This site on a DUF3558 domain-containing protein from an unclassified Rhodococcus poses a problem of mixed chemistry. Its strands expose aromatic and aliphatic side chains right beside acidic ones, with polar loops around the edge. A binder has to cover the greasy parts while accommodating charges that would otherwise be in water.

The target sequence is: MLTGGCSTGVAGTPVAELWDPCTIPSEAIEAAGVDPTVVDVRSVGLEDNKWRYCTFRQDWFYLTVLSTGNSLDEIRSSQNARQIVDWPIEGRTAISYFEENATTGLSCFTSFEVAQGAVEFEVSRAGDARSTGDACELSRSIADALNHAVPQ

The starting 66-residue minibinder is: MKIKYTMEESEDFVSLKVEKKLSNKDKEEVKKQLKEKGIDVFFIRQISSFKKPYYYQAQKNLKNLQ

Structure prediction before any mutation:
Amino acid sequence: MLTGGCSTGVAGTPVAELWDPCTIPSEAIEAAGVDPTVVDVRSVGLEDNKWRYCTFRQDWFYLTVLSTGNSLDEIRSSQNARQIVDWPIEGRTAISYFEENATTGLSCFTSFEVAQGAVEFEVSRAGDARSTGDACELSRSIADALNHAVPQ
Amino acid sequence: MKIKYTMEESEDFVSLKVEKKLSNKDKEEVKKQLKEKGIDVFFIRQISSFKKPYYYQAQKNLKNLQ
């Protein structure tokens, strides 16, 4: 029997419990067609530990890879997602969707079920871009390319 | 009506914590309020938070910074 250190009974879920998307190797980010320079991380001073994210910028879009304790079932049943479709990825249960109150084409999510909840790949338009692509096609193709880097 | 929120800034973004889900009209009001504070933003989008408090992120328009 292993006696591990236990901080149970203290408020909040430890940050170390959620997988950190910033640990995706730079080479994998590059191979997915994205500049691996991190341009944003989780916001300080808000209620931390509900998610961890890493944001990257390429040409016309931001990619945000986000780890959350919310399950895919919670996402499906929420009134925050619309046009939810299953996205078949080898070895994964995944969906693709829009935020309910978002302008069409602004952003798109592809979300994997993982043991801790979900990992999401959001592609959002950079407001300063002169031309844009299809955020959903890109979100799904990046998720396919990075599937191997996401824990189960 | 003014929308109540807590905010934090990063270089590219403003992160917002709100006690109600923001409609499209609410998002436009928040953009006006941010502009009154000297912060010009393009878009406000929801972070993966499906129960209150709700979390949003606004993309700063950096072309207008001094």

Every structure here is computed, and every statement about binding comes from a prediction of the interface, with nothing measured. Replacements are always in the binder, and each candidate is built on the working design, the best so far.

## Candidate 1: S15->M and R45->L

S15, on the binder's second strand, hydrogen-bonds to target S43, and R45, on the third, forms a salt bridge with target E122. With both replaced, predicted engagement with the target intensifies. M15 lies against target R42, W51 and Y53, while L45 meets target L106. The added nonpolar contact probably outweighs the lost polar bonds, though neither replacement can be credited alone. Both enter the working design.

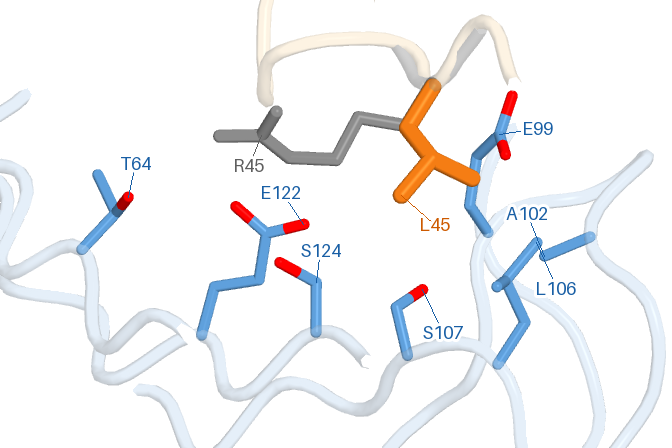
R45->L near target L106 and E122, with the old side chain gray, the new one orange and target residues blue. Each close-up shows one of several predicted models, with close polar atoms joined by dashes; the text counts only contacts that most of the models share.

## Candidate 2: S10->G and P53->N

Both are binder loop residues: S10 hydrogen-bonds to target D40, and the P53 backbone to target N49. The binder bearing this pair is predicted to fall far below the working design. It has no reliable docked arrangement, so new contacts cannot be read. Losing a hydroxyl and loosening two loops could both contribute.

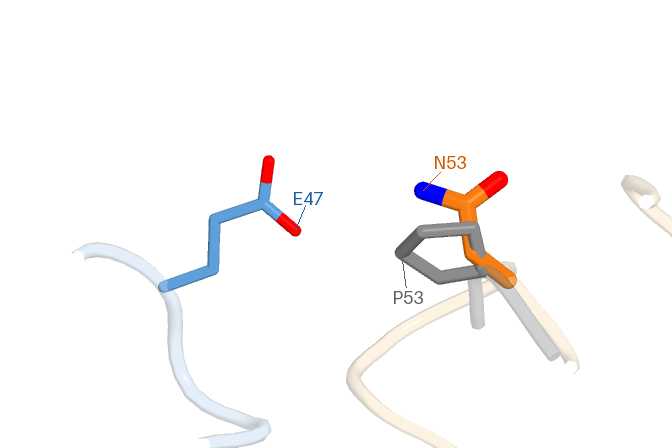
P53->N near target E47, with the variant laid onto the earlier design's pose.

## Candidate 3: L45->N and Y55->R

L45 touches target L106, and Y55, on the binder's fourth strand, rests on target V44 and W51. Against the working design, this variant loses heavily on predicted affinity. N45 only grazes target E99 and S107. R55 lies along target L46 and W51 and pairs with D48, but that salt bridge seems poor compensation for giving up two hydrophobic side chains.

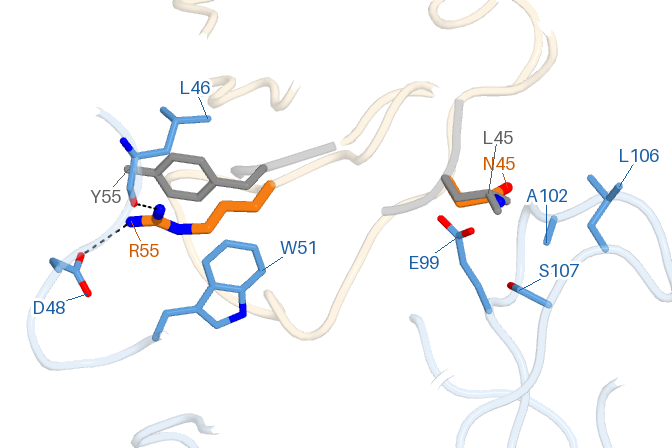
L45->N and Y55->R among target L46, D48, W51, E99, L106 and S107.

## Candidate 4: F13->I and Y55->M

F13, on the binder's second strand, covers target D40, T55 and Y62, while Y55 covers target V44 and W51. With these replacements built in, the target is expected to find a looser partner. I13 no longer reaches target T55, although M55 keeps both neighbours. Hydrophobicity alone may be insufficient, with a flat ring fitting better at one or both positions.

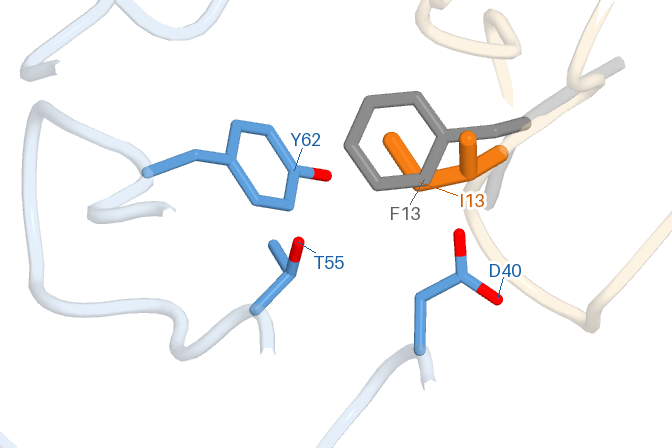
F13->I beside target D40, T55 and Y62.

## Candidate 5: S23->Y and F43->Y

The binder's loop residue S23 skims target N101, and F43, on the third strand, sits against target L106, R125 and G127. Predicted engagement remains about steady. Y23 now leans on target N101, and Y43 keeps the phenylalanine's partners, suggesting that this spot accommodates a hydroxyl on the ring. Neither replacement is carried forward.

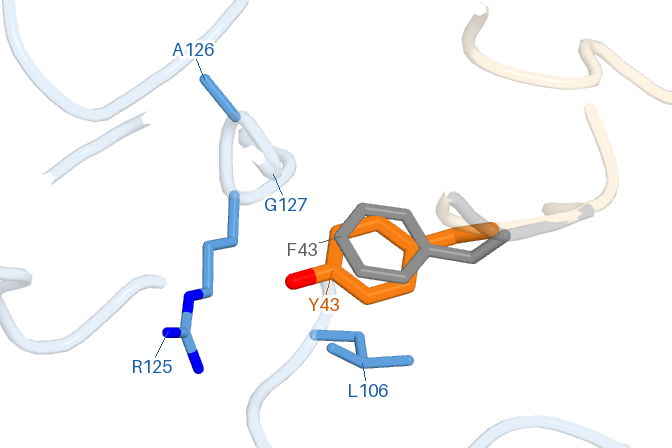
F43->Y beside target L106, R125, A126 and G127.

## Candidate 6: E8->Q and Y55->S

E8, on the binder's first strand, now forms a salt bridge with target R42, and Y55 lies over target V44 and W51. The binder bearing these replacements badly underperforms the working design in the prediction. No dependable pose emerges. Removing a charge pair and a large ring together plausibly leaves this side of the interface with too little grip.

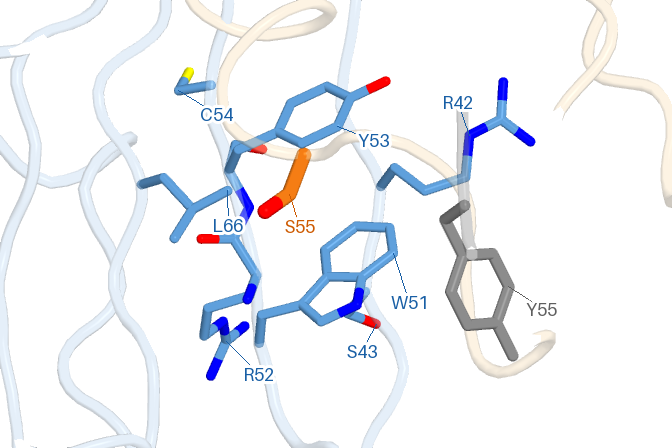
Y55->S near target R42, W51 and Y53, with the variant laid onto the earlier design's pose.

## Candidate 7: F42->L and I47->L

On the binder's third strand, F42 contacts target G127 and D128, and I47 contacts target W51 and Y53. Against the working design, the variant loses a great deal of predicted affinity. L42 retains only target G127, whereas L47 keeps both aromatics and adds target L66. The contacts hardly explain so large a drop, though leucine lacks both phenylalanine's flat face and isoleucine's strand-favouring branch.

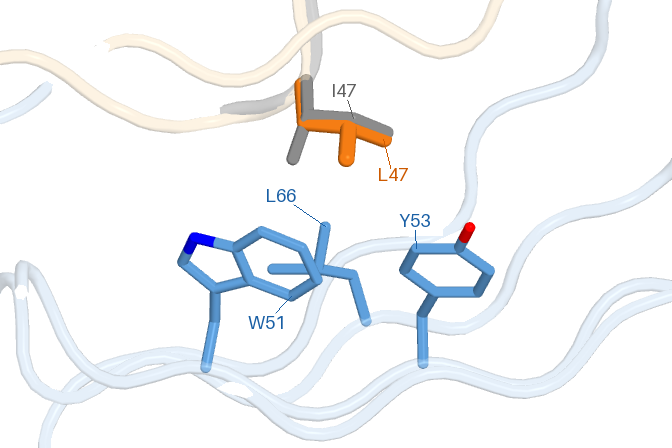
I47->L against target W51, Y53 and L66.

## Candidate 8: Q46->R and Q57->R

Q46, on the binder's third strand, hydrogen-bonds to target N80 and holds target E99 through packing and a backbone bond. Q57, on the fourth, hydrogen-bonds to target Y53. Given both arginines, the target is predicted to find a tighter partner.

R46 keeps the E99 contacts, lies against target F109, bonds to Y97 and forms a salt bridge with E120. R57 pairs with target D40 and bonds to Y53, T55 and T64. Arginine probably suits both pockets because it can rest on a ring while its tip serves a carboxylate and nearby hydroxyls. Both join the working design.

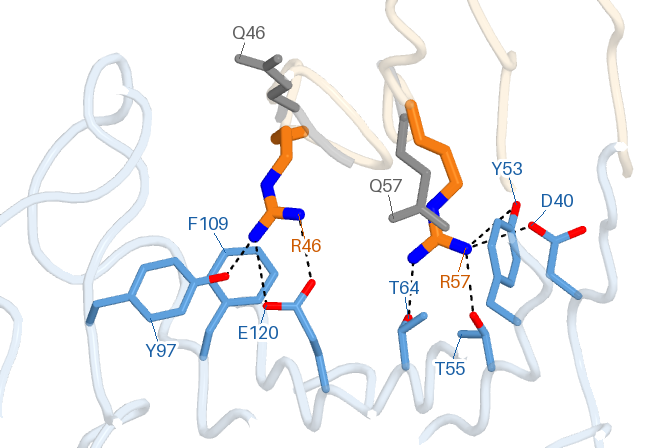
Q46->R and Q57->R among target D40, Y53, T55, T64, Y97, F109 and E120.

## Candidate 9: F43->K and R46->F

The binder's F43 lies on target L106, R125 and G127, while R46 engages target Y97, E99, F109 and E120. Predicted engagement fades sharply. K43 offers only a hydrogen bond to the backbone of target R125. F46 touches target N80 and E99 but cannot make the salt bridge. Ring and positive charge have traded places, apparently to the detriment of one or both sites.

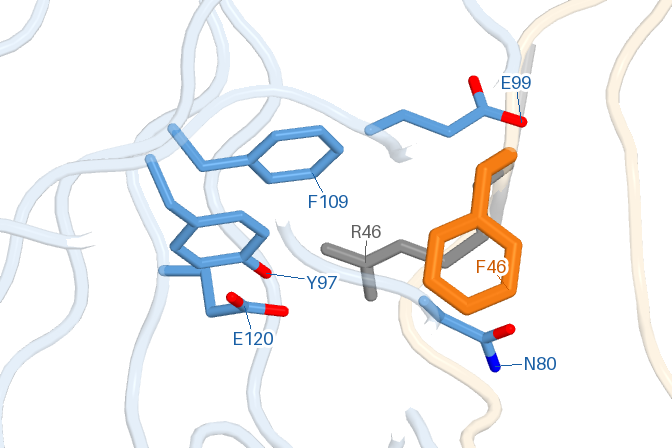
R46->F near target N80, Y97, E99, F109 and E120.

## Candidate 10: F50->L and Y56->F

F50, in a binder loop, nestles against target N70, I75 and S78, while Y56, on the fourth strand, hardly reaches target E99. The binder bearing this pair is predicted to perform much like the working design. L50 settles among target N70, E74, S78 and N80, and F56 stays peripheral. Position 50 seems to accept nonpolar bulk without a ring. The working design is unchanged.

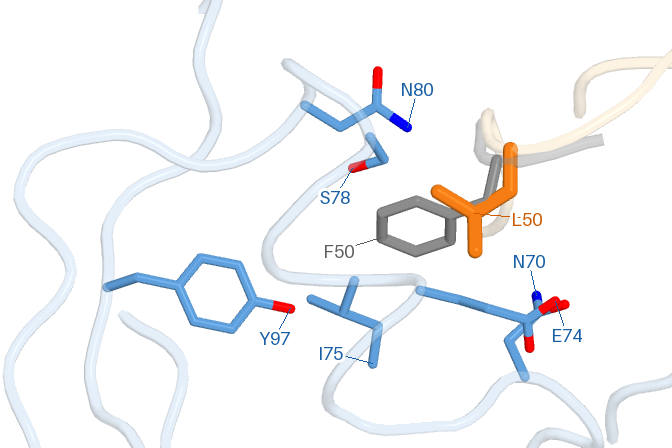
F50->L beside target N70, E74, I75, S78 and N80.

## Candidate 11: E8->K and S48->A

The binder's E8 pairs with target R42, and S48, on the third strand, bonds to target N49 and touches W51. Against the working design, this variant loses on predicted affinity. K8 contacts target L46 instead of R42, and A48 keeps target W51 but has no hydroxyl for N49. Either missing polar interaction could be responsible.

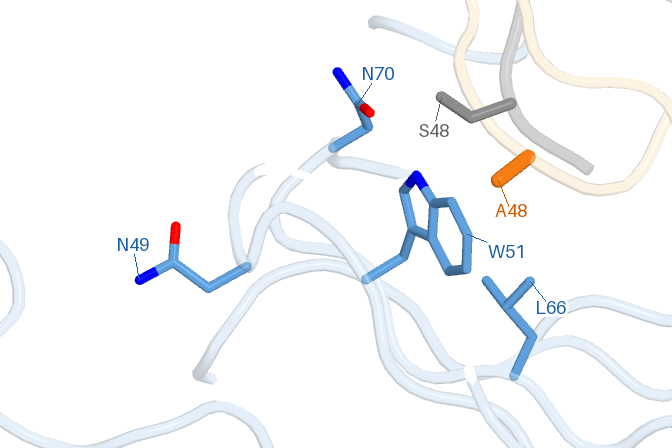
S48->A near target N49, W51, L66 and N70.

## Candidate 12: D12->V and R46->I

D12, in a binder loop, hydrogen-bonds to target Y62, and R46 spans target Y97, E99, F109 and E120. With these built in, the target is expected to find a far looser partner. V12 picks up target V39 and D40 alongside Y62. I46 touches only target N80 and E99, without even the backbone bond, so dismantling the arginine's network is a likely cost.

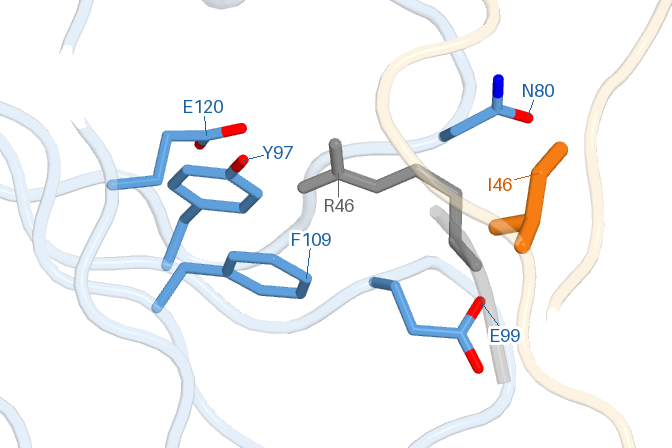
R46->I near target N80, Y97, E99, F109 and E120.

## Candidate 13: N24->Y and I47->W

N24, in the binder's helix, rests on target N101, and I47 on target W51 and Y53. Modelled engagement falls away steeply. Y24 finds no lasting partner. W47 keeps both aromatics and reaches target L66, but binder M15 loses target R42 and binder L22 loses target N101. The indole may be too bulky, although leucine also fared poorly here, which points to shape as well as size.

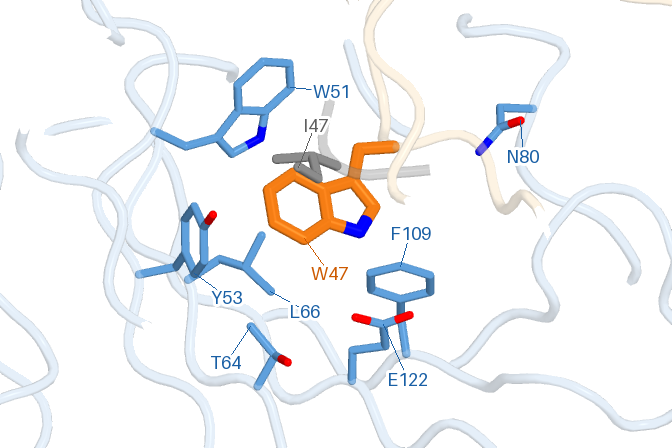
I47->W among target W51, Y53, L66 and F109.

## Candidate 14: L45->R and F50->P

The binder's L45 now only brushes its surroundings, including target L106 and E122, while F50 sits on target N70, I75 and S78. The binder bearing this pair is predicted to underperform the working design by a wide margin. R45 regains its salt bridge to target E122, but P50 keeps only target N70, and the whole pose shifts. Proline may distort the loop, or the restored arginine may crowd the interface.

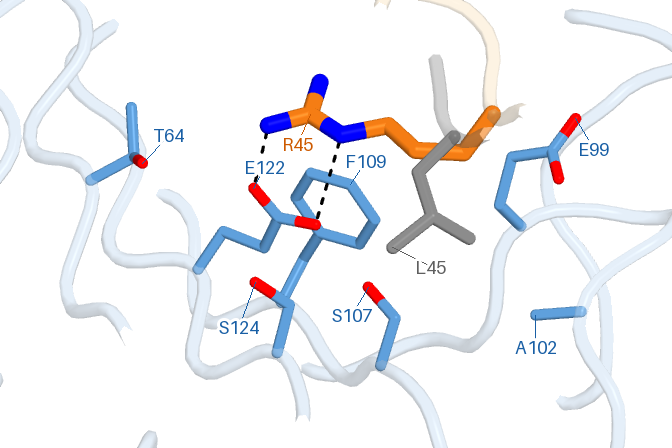
L45->R near target E99, F109, E122 and S124.

## Candidate 15: R46->Q and S48->A

The binder's R46 ties together target Y97, E99, F109 and E120, and S48 contacts target N49 and W51. Against the working design, the variant gives up predicted affinity. Q46 holds only target E99, and A48 makes glancing contacts. This fits a useful role for the arginine, but S48->A also appears in candidate 11, so the loss cannot be assigned to either alone.

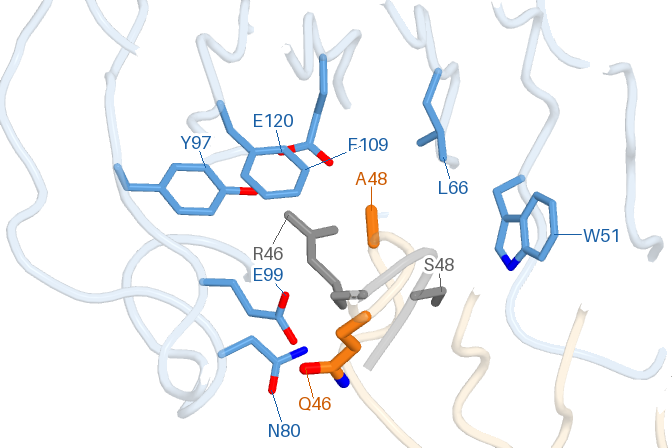
R46->Q and S48->A near target W51, L66, Y97, E99, F109 and E120.

## Candidate 16: E8->R and F43->H

The binder's E8 pairs with target R42, and F43 covers target L106, R125 and G127. With both replaced, the target is predicted to find a weaker partner. R8 goes to target V44, while H43 keeps target L106 and bonds to the R125 backbone. Charge reversal beside target R42 is probably unfavourable, and the smaller, polar ring may cover its patch less well.

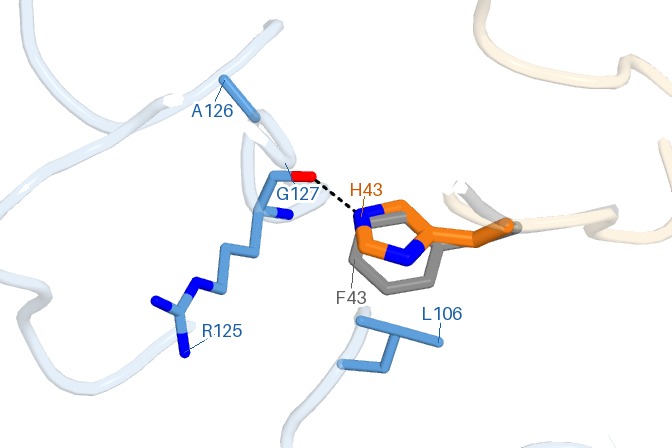
F43->H beside target L106, R125, A126 and G127.

## Candidate 17: E9->Q and K27->P

E9, on the binder's first strand, is at the fringe of target R42. K27, in the helix, forms a salt bridge with target E99 and bonds to the N101 backbone. Predicted engagement fades. Q9 has no persistent contact, and P27 merely touches target A102. Proline removes both polar links and may disturb the helix, which makes it the likelier cause.

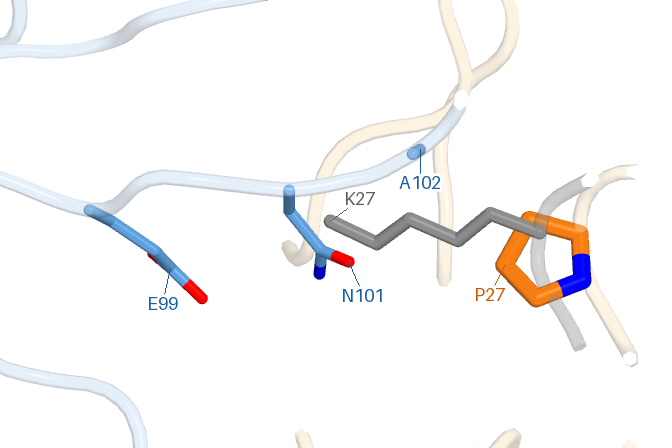
K27->P near target E99, N101 and A102.

## Candidate 18: L22->Q and K63->R

Both lie in binder loops, where L22 bonds through its backbone to target N101 and K63 has no regular partner. The binder bearing this pair is predicted to roughly match the working design. Q22 only skims target N101 and R63 remains free, so these side chains probably contribute little. Neither replacement is kept.

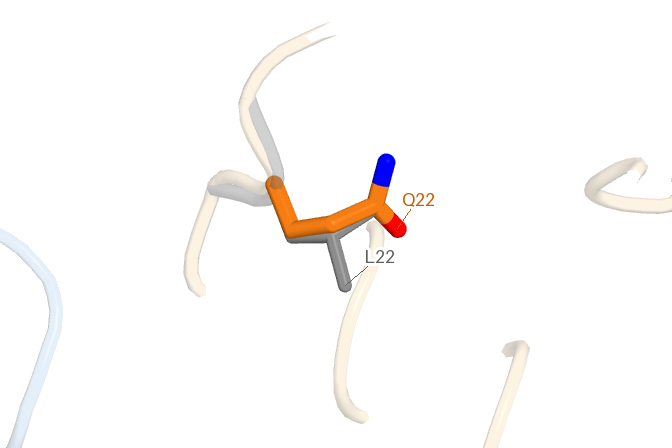
L22->Q, with no target residue close enough to be drawn.

## Candidate 19: E9->Q and R57->L

The binder's E9 lightly touches target R42, while R57 links target D40, Y53, T55 and T64. Against the working design, the variant loses on predicted affinity. Q9 remains marginal, and L57 keeps only its packing on target Y53. Binder R46 also lets go of target Y97, F109 and E120. Losing these polar networks is a plausible explanation, although E9->Q is never tested alone.

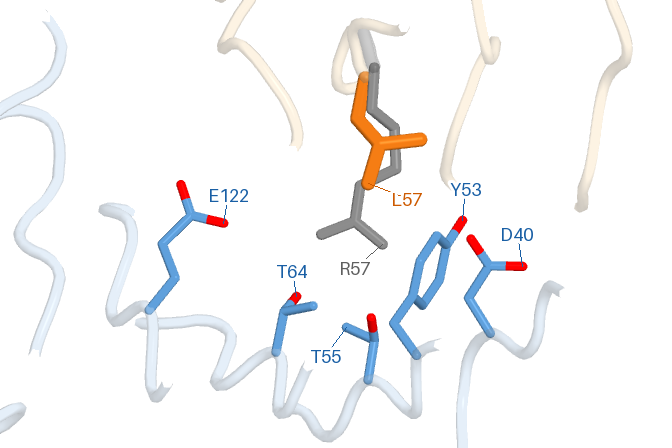
R57->L near target D40, Y53, T55 and T64.

## What this target wants

The best design is candidate 8, which carries S15->M, R45->L, Q46->R and Q57->R. It is predicted to bind far better than the start, with a confidently modelled interface.

Its sequence is: MKIKYTMEESEDFVMLKVEKKLSNKDKEEVKKQLKEKGIDVFFILRISSFKKPYYYRAQKNLKNLQ

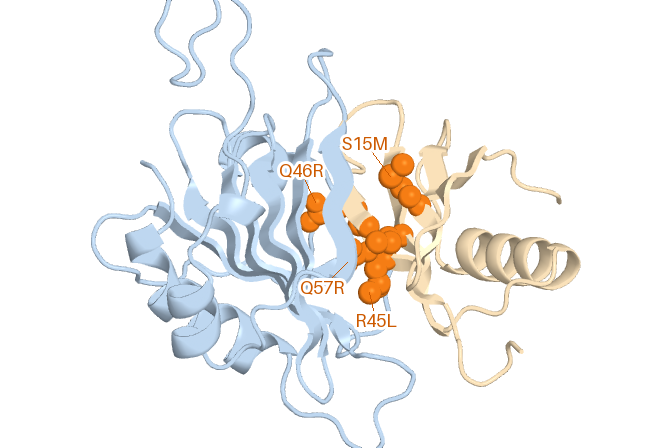
The final complex, with the target pale blue, the binder pale orange and side chains that differ from the start as orange spheres.

Because replacements come in pairs, individual preferences remain inferences. The predictions favour arginine at binder positions 46 and 57, facing target E120 and D40 among rings and hydroxyls. They also favour keeping binder E8 opposite target R42, K27 opposite target E99, and the S48 hydroxyl near target N49.

Nonpolar contact appears to need particular shapes. Binder M15, I47 and Y55 gather around target W51, and leucine is favoured at 45. Phenylalanines at 13 and 42 are best retained, while 43 accepts phenylalanine or tyrosine and 50 accepts phenylalanine or leucine. Positions 22, 23, 56 and 63 tolerate the replacements tried.

The predictions argue against hydrophobic substitutes for the two arginines, positive charge at 8, proline at 27 or 50, loosening the loops at 10 and 53, and giving up the rings at 43 and 55. A new salt bridge or an extra contact is no assurance of improvement when it displaces a side chain that already fits.